An arginine on one helix of the target, a PaREP1 domain containing protein from Thermoproteaceae, meets the starting nanobody through charge, hydrogen bonding and packing all at once.

Target sequence: MELAIERPLPKPTSADYASASLLEALVETKLAIDFLKRRLTRNAAGKAFQAWKAVLTALLKLELERLKAVAKTEEERRWLEERAVPRVPTSRVVALSQMLREVGYEDVVGATFVALSLHDYQHHSPDSDMALSKFRSREEAAMEIATFLRTVVKYVEKLKGACG

Starting nanobody: QVQLVESGGGLVQAGDSLTLSCAASGRTSSINSMGWFRQHPGKEREFVASISFSFDTTYYADSVKGRFTISRDDVKNMVYLQMNSLKPEDTAVYYCAASRQLSSRIFLSDVVYWGQGTQVTVSS

The two are predicted to dock like this:
Amino acid sequence: MELAIERPLPKPTSADYASASLLEALVETKLAIDFLKRRLTRNAAGKAFQAWKAVLTALLKLELERLKAVAKTEEERRWLEERAVPRVPTSRVVALSQMLREVGYEDVVGATFVALSLHDYQHHSPDSDMALSKFRSREEAAMEIATFLRTVVKYVEKLKGACG
Amino acid sequence: QVQLVESGGGLVQAGDSLTLSCAASGRTSSINSMGWFRQHPGKEREFVASISFSFDTTYYADSVKGRFTISRDDVKNMVYLQMNSLKPEDTAVYYCAASRQLSSRIFLSDVVYWGQGTQVTVSS
Repeated sequence: MELAIERPLPKPTSADYASASLLEALVETKLAIDFLKRRLTRNAAGKAFQAWKAVLTALLKLELERLKAVAKTEEERRWLEERAVPRVPTSRVVALSQMLREVGYEDVVGATFVALSLHDYQHHSPDSDMALSKFRSREEAAMEIATFLRTVVKYVEKLKGACG
Repeated sequence: QVQLVESGGGLVQAGDSLTLSCAASGRTSSINSMGWFRQHPGKEREFVASISFSFDTTYYADSVKGRFTISRDDVKNMVYLQMNSLKPEDTAVYYCAASRQLSSRIFLSDVVYWGQGTQVTVSS
């Protein structure tokens, strides 16, 4: 392959690194919707949580330098510098969301707690009579999952626009 | 190339209100947020308020929360800073700032375009 030598290239944007995570978020969203259509609300909740983790991973990659600037402890800074991973681990989603709020993503912490509630719903024992379910019904669970998926898609669309 | 033009500065009494305006012109499609910084004599520019065009959210410095309101005219690429209950410590040169930042918080290093500044003086 022969390289054409031209004017100086612009710096690559952080969008190149985040776009795989945004695509993952959309794939997980599509899977969640397919599970909702089949009335498999626990499976749908699990995919919705994975979609949100992919959004958080994209935000981490896009905002890395600003997140390093607001890091308050050496542990936070070390984690940010060492974690160029494909997916933020579940144990870190709240902490990352709090840092993202500090850089101006005001609604991310709330969305993360909703996602964690869906994660919890996914992992509870099956409850066919709804006696142990946190939702009033399977239909109410599906509505909340669908509402949350709209939040996921909003973030993907806004972040994709920045990726250009 | 984006140009930012401030207006609305002036001399007012403590307790008065003032509205600053910032008009953005040129290739504004890459601007995702705008806001205001201010500079007191002998000090670095400090953040005042900003608005994200991407998320339609605002961010305020603690010293101005509840007194200042930032808003946007989506059609005209205008940003306004309504300053109420002005205090002598609000005296500064106010700069309009624009950034590619998606979130509502603009750090000094995030600013890609500056206005020339407008003086606000609040006398006791």

That arginine is the target's Arg66. From the binder's CDR3 loop, Asp110 forms a salt bridge with it, Ser103 and the backbone of Arg105 hydrogen-bond to it, and Gln101 and Phe107 lie against it. CDR3 also follows the target loop at Gly104 and Tyr105, while CDR2 reaches the target helix bearing Lys158. Numbering is sequential along each chain, with no antibody scheme.

Every structure and outcome here is a computed view of the interface, not a laboratory measurement. Each step changes the incumbent, the best binder so far, and is judged against it.

Does lysine in place of Gln101 sacrifice predicted binding strength? No, predicted strength is about the same, and the incumbent stays. This CDR3 glutamine hydrogen-bonds to the target's Glu63 and rests against Arg66. Lysine loses the bond and brings a like charge near the arginine, but keeps the packing, which may be what matters more.

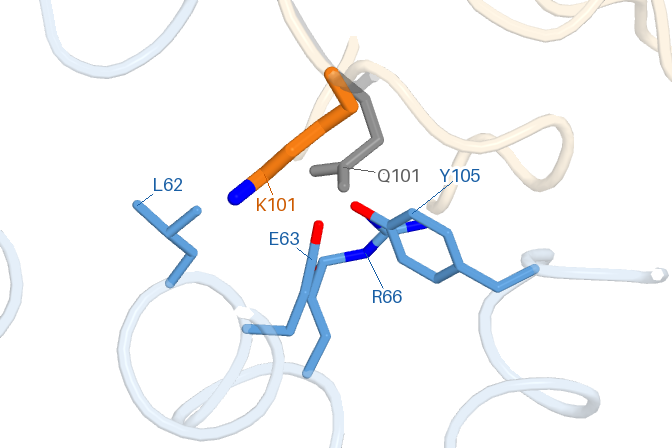
Lysine (new, orange) in place of Gln101 (old, gray), with target Glu63, Arg66 and Tyr105 in blue. The close-ups each come from a single predicted structure, whose polar contacts are dashed; a bond that most other predictions lack is treated as absent in the text.

Suppose a step puts tyrosine in place of Phe55: what happens to modelled binding? It falls sharply. This CDR2 phenylalanine nestles against the target's Tyr105, Tyr155 and Lys158, whereas the variant cannot be placed reliably. Tyrosine adds only a hydroxyl, so the patch may lack room or a partner for that polar group.

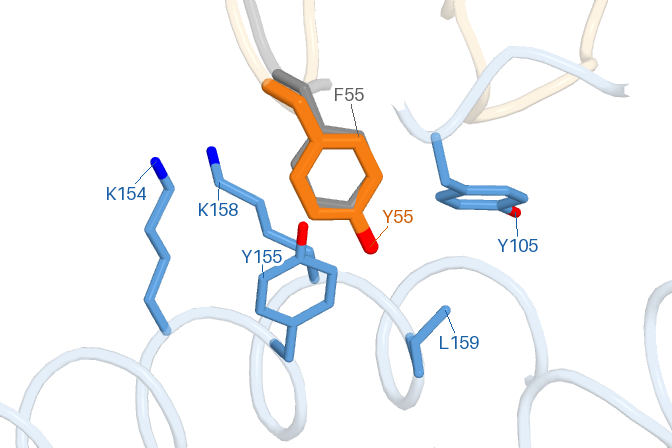
Tyrosine in place of Phe55, with target Tyr105, Tyr155 and Lys158.

Is glycine in place of Gln101 expected to strengthen, weaken or preserve binding? It weakens it greatly, by this estimate. The contacts with the target's Glu63 and Arg66 give way to an uncertain interface. Since lysine is tolerated, the likely cost is lost side-chain packing or a floppier loop.

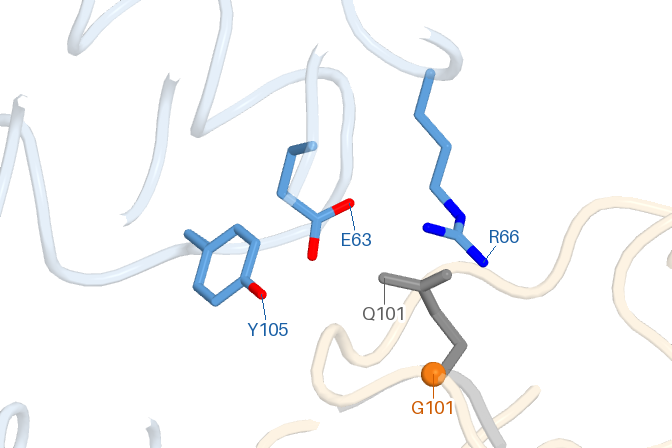
Glycine in place of Gln101, with target Glu63, Arg66 and Tyr105.

Do tyrosine in place of Ser103 and glutamine in place of Ser104 cost predicted strength? Yes, the predicted loss is large, and no dependable arrangement emerges. In the incumbent, Ser103 hydrogen-bonds to the target's Arg66 and Val103 backbone, and Ser104 to its Gly104 backbone. Larger side chains may prevent so close an approach, though neither change is tested alone.

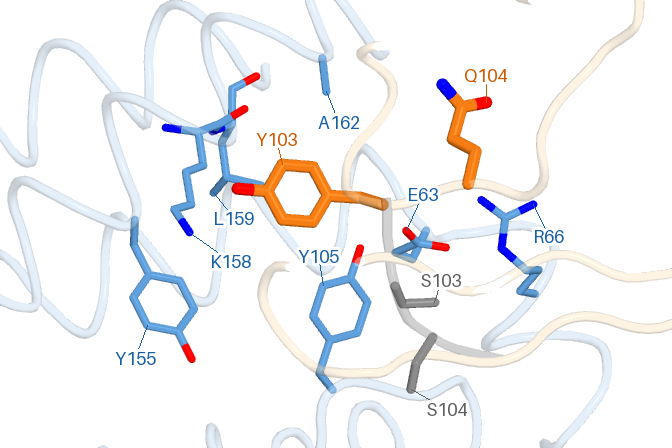
Tyrosine in place of Ser103 and glutamine in place of Ser104, with target residues including Arg66 and Tyr105.

With asparagine in place of Ser104 and isoleucine in place of Asp110, what happens to computed binding? It drops steeply, leaving the binder's position unclear. Isoleucine cannot reproduce the aspartate's salt bridge to the target's Arg66, and asparagine may disturb the serine's bonds to target Gly104. Either or both could be responsible.

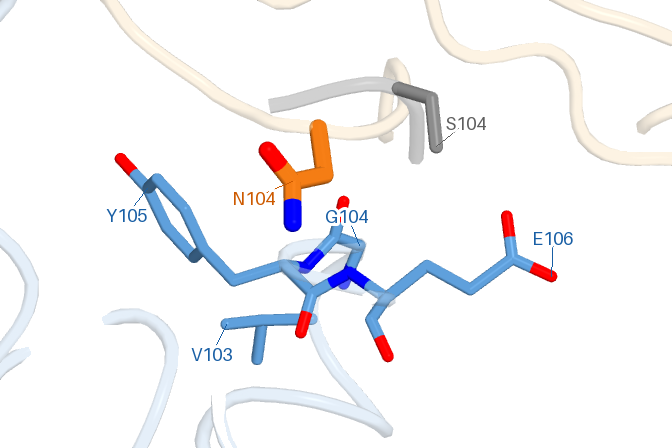
Asparagine in place of Ser104, laid onto the earlier design's pose, with target Val103, Gly104, Tyr105 and Glu106.

What is the best estimate for valine in place of Leu102: stronger, weaker or unchanged binding? Stronger, by this estimate, and the variant becomes the incumbent. In CDR3, leucine touches the target's Leu159 and Ala162, while valine lies against target Tyr105 instead. The shorter, branched side chain stays hydrophobic and may fit more snugly by that ring.

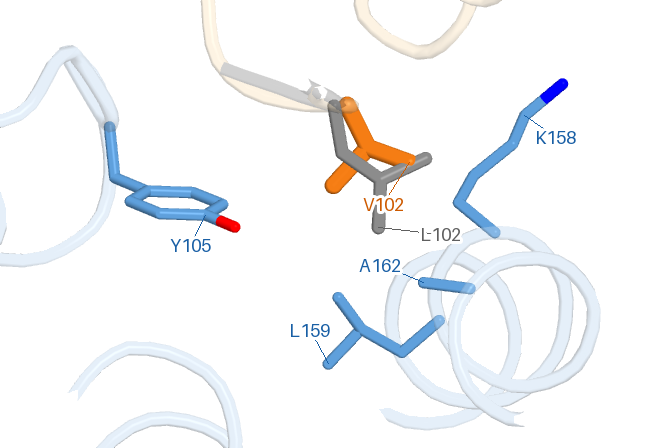
Valine in place of Leu102, with target Tyr105, Leu159 and Ala162.

Does alanine in place of Val112 give up modelled binding strength? Yes, a great deal in the prediction. Neither side chain keeps consistent contact with the target from this CDR3 position. Yet the binder's Gln101 loses its hydrogen bond to target Glu63, and its Ser103 and Arg105 lose theirs to Arg66, although its Phe107 gains contact with target Val103. The valine may support the loop's shape from behind.

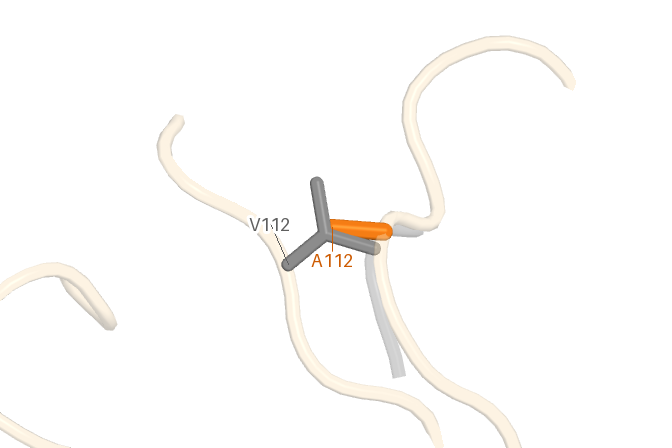
Alanine in place of Val112, with no target residue near enough to draw.

Say a step brings valine in place of Phe55 and tyrosine in place of Gln101: how does predicted binding respond? It decreases greatly, with no trustworthy placement. Valine probably cannot cover the target's Tyr105, Tyr155 and Lys158 as the ring does. Tyrosine replaces a glutamine that now hydrogen-bonds to both Glu63 and Arg66 of the target. This step cannot separate the effects.

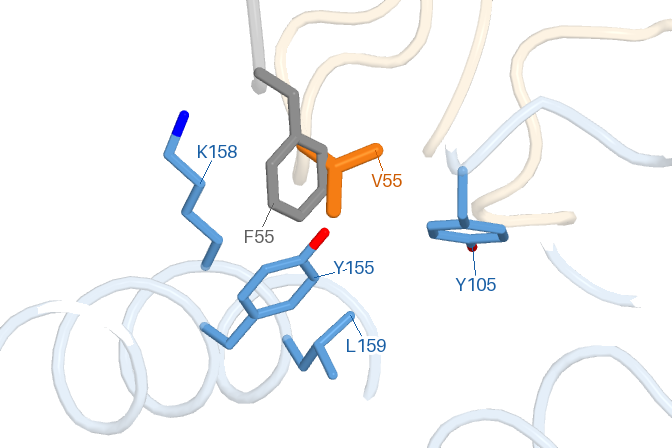
Valine in place of Phe55, with target Tyr105, Tyr155 and Lys158.

Would phenylalanine in place of Ser103, with valine in place of Arg105, strengthen, weaken or preserve modelled binding? The pair weakens it severely, by this estimate, and the complex is uncertain. The binder's Arg105 bonds to the target's Arg66 and Glu102 backbone and leans on its Val103. Valine lacks that reach, and phenylalanine may crowd the serine's spot beside target Gly104, but the blame cannot be divided.

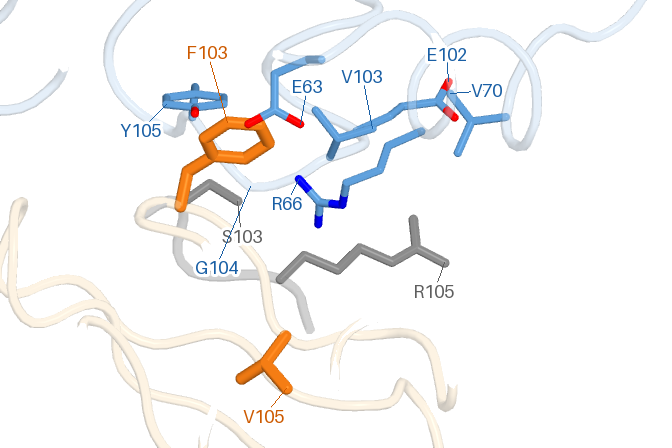
Phenylalanine in place of Ser103 and valine in place of Arg105, laid onto the earlier design's pose, with target Arg66, Glu102, Val103 and Tyr105.

What becomes of computed binding with proline in place of Tyr59 and threonine in place of Ser103? It falls a long way, and no clear docking remains. The binder's Tyr59, in CDR2, only grazes target Glu102, so that contact explains little. Proline might distort the backbone, or threonine's extra methyl might crowd the target's Gly104 and Tyr105.

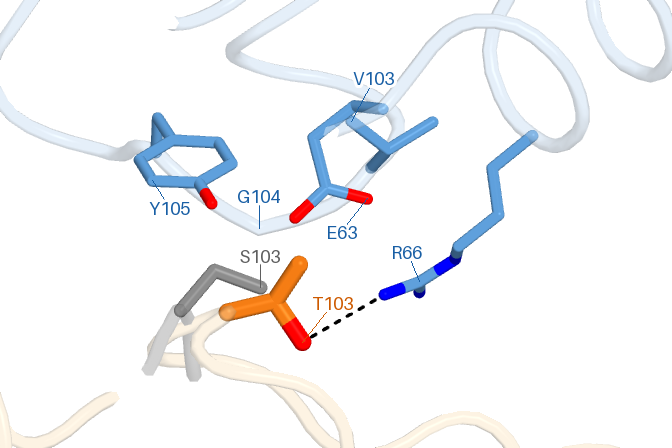
Threonine in place of Ser103, with target Arg66, Val103, Gly104 and Tyr105.

Is phenylalanine in place of Ser54 expected to raise, lower or maintain binding? It lowers it greatly, by this estimate. In the incumbent this small CDR2 residue sits against the target's Lys158, while the variant has no convincing placement. A bulky ring may not fit so near the helix.

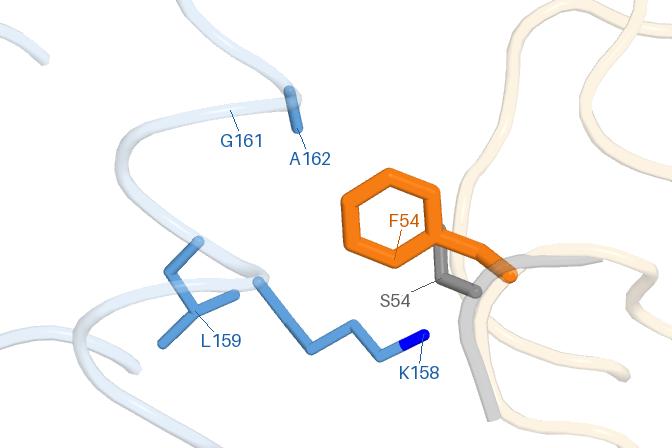
Phenylalanine in place of Ser54, with target Lys158, Leu159 and Ala162.

Does leucine in place of Ser104 sacrifice predicted strength? Yes, the predicted loss is heavy, and the interface becomes ill defined. The serine holds the backbone of target Gly104 through both its own backbone and its hydroxyl. Leucine removes the hydroxyl and adds bulk, and this single change suggests that a small polar residue suits the position.

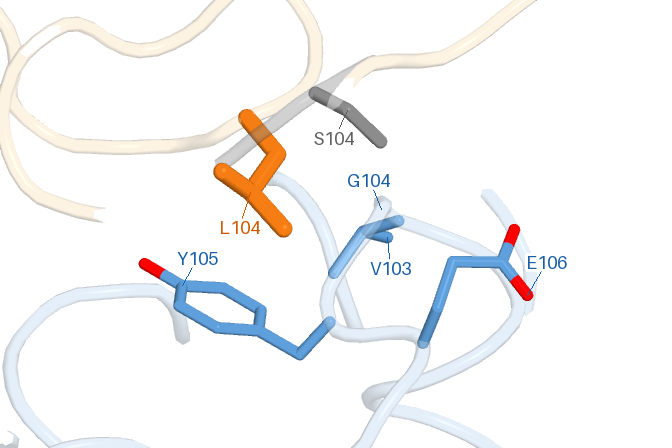
Leucine in place of Ser104, with target Val103, Gly104, Tyr105 and Glu106.

If a step introduces isoleucine in place of Val102 and tryptophan in place of Ser103, what happens to modelled binding? It declines sharply, with no reliable complex. Both original residues touch the target's Tyr105. Tryptophan is the much larger addition and the likelier obstacle, but isoleucine is not cleared.

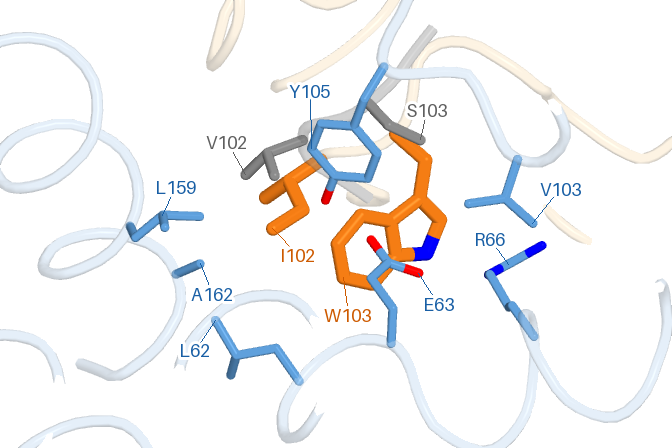
Isoleucine in place of Val102 and tryptophan in place of Ser103, with target Arg66, Tyr105 and Leu159.

On its own, does tyrosine in place of Gln101 strengthen, weaken or preserve predicted binding? It weakens it greatly, by this estimate, even with the binder's Phe55 intact. No settled interface replaces the glutamine's bonds to target Glu63 and Arg66. Taken with lysine and glycine, this suggests a preference for a long, slender, flexible side chain.

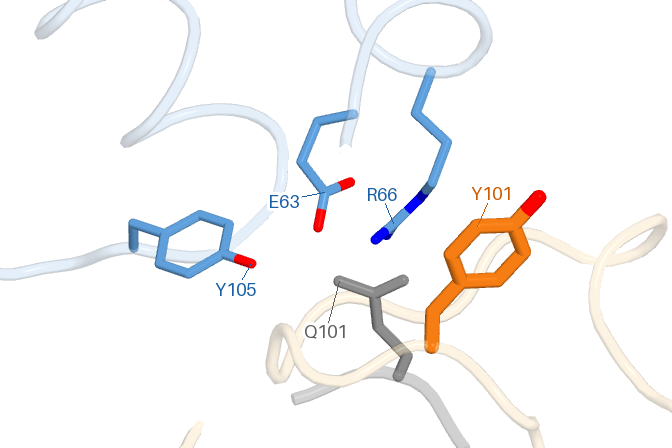
Tyrosine in place of Gln101, with target Glu63, Arg66 and Tyr105.

Do tryptophan in place of Tyr59 and alanine in place of Ser103 sacrifice computed strength? No, computed strength improves, and both changes join the incumbent. Where tyrosine just brushes the target's Glu102, tryptophan spreads across target Arg101, Glu102, Gly104 and Glu106. Alanine gives up the serine's hydrogen bonds to target Arg66 and Val103 but still fits against target Gly104 and Tyr105. The broader ring plausibly adds useful packing while alanine stays small enough, though neither change can take the credit alone.

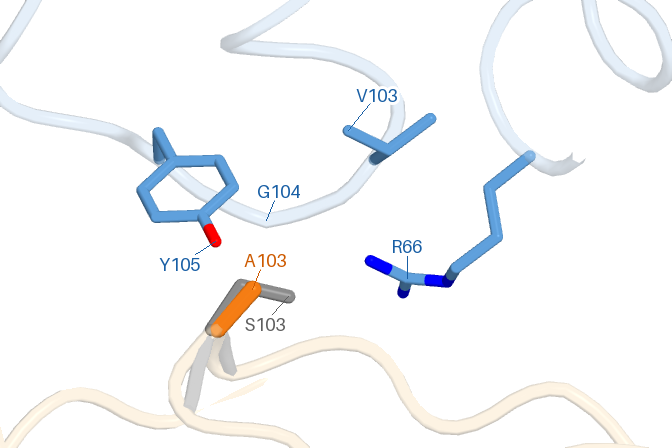
Alanine in place of Ser103, with target Arg66, Val103, Gly104 and Tyr105.

The best design overall carries Trp59, Val102 and Ala103. It fares far better than the starting nanobody in the predictions, and its interface is modelled with confidence.

Final sequence: QVQLVESGGGLVQAGDSLTLSCAASGRTSSINSMGWFRQHPGKEREFVASISFSFDTTWYADSVKGRFTISRDDVKNMVYLQMNSLKPEDTAVYYCAASRQVASRIFLSDVVYWGQGTQVTVSS

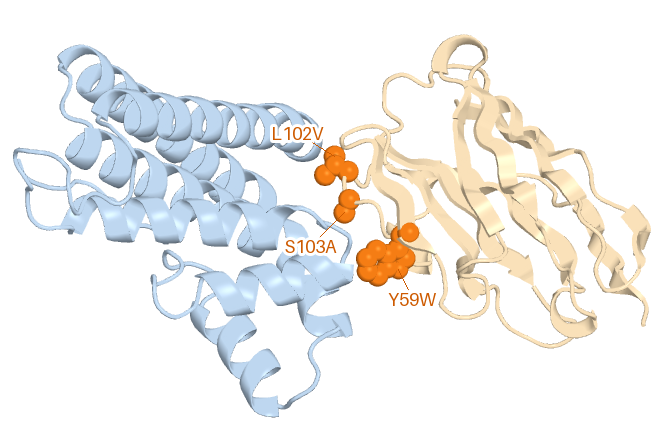
The whole final complex, with the target pale blue, the binder pale orange and the side chains that differ from the start as orange spheres.

What does this target want from a binder? The predictions favor a CDR3 that surrounds the target's Arg66, with a long, flexible side chain at binder position 101 alongside Arg105, the ring of Phe107 and the negative charge of Asp110. Against the target's Gly104 and Tyr105, they favor compact binder residues: valine at 102, a small side chain such as alanine at 103, and a hydrogen-bonding serine at 104. In CDR2, they favor a small Ser54, a nonpolar ring at Phe55 and, at least together with Ala103, a broad Trp59.

The predictions argue against phenylalanine at binder position 54, tyrosine at 55, glycine or tyrosine at 101, and leucine at 104. Bulk at 103 and the loss of Arg105 or Asp110 also look risky, though only paired changes speak to them. They also favor keeping the binder's Val112, which seems to support the interface without steadily touching the target.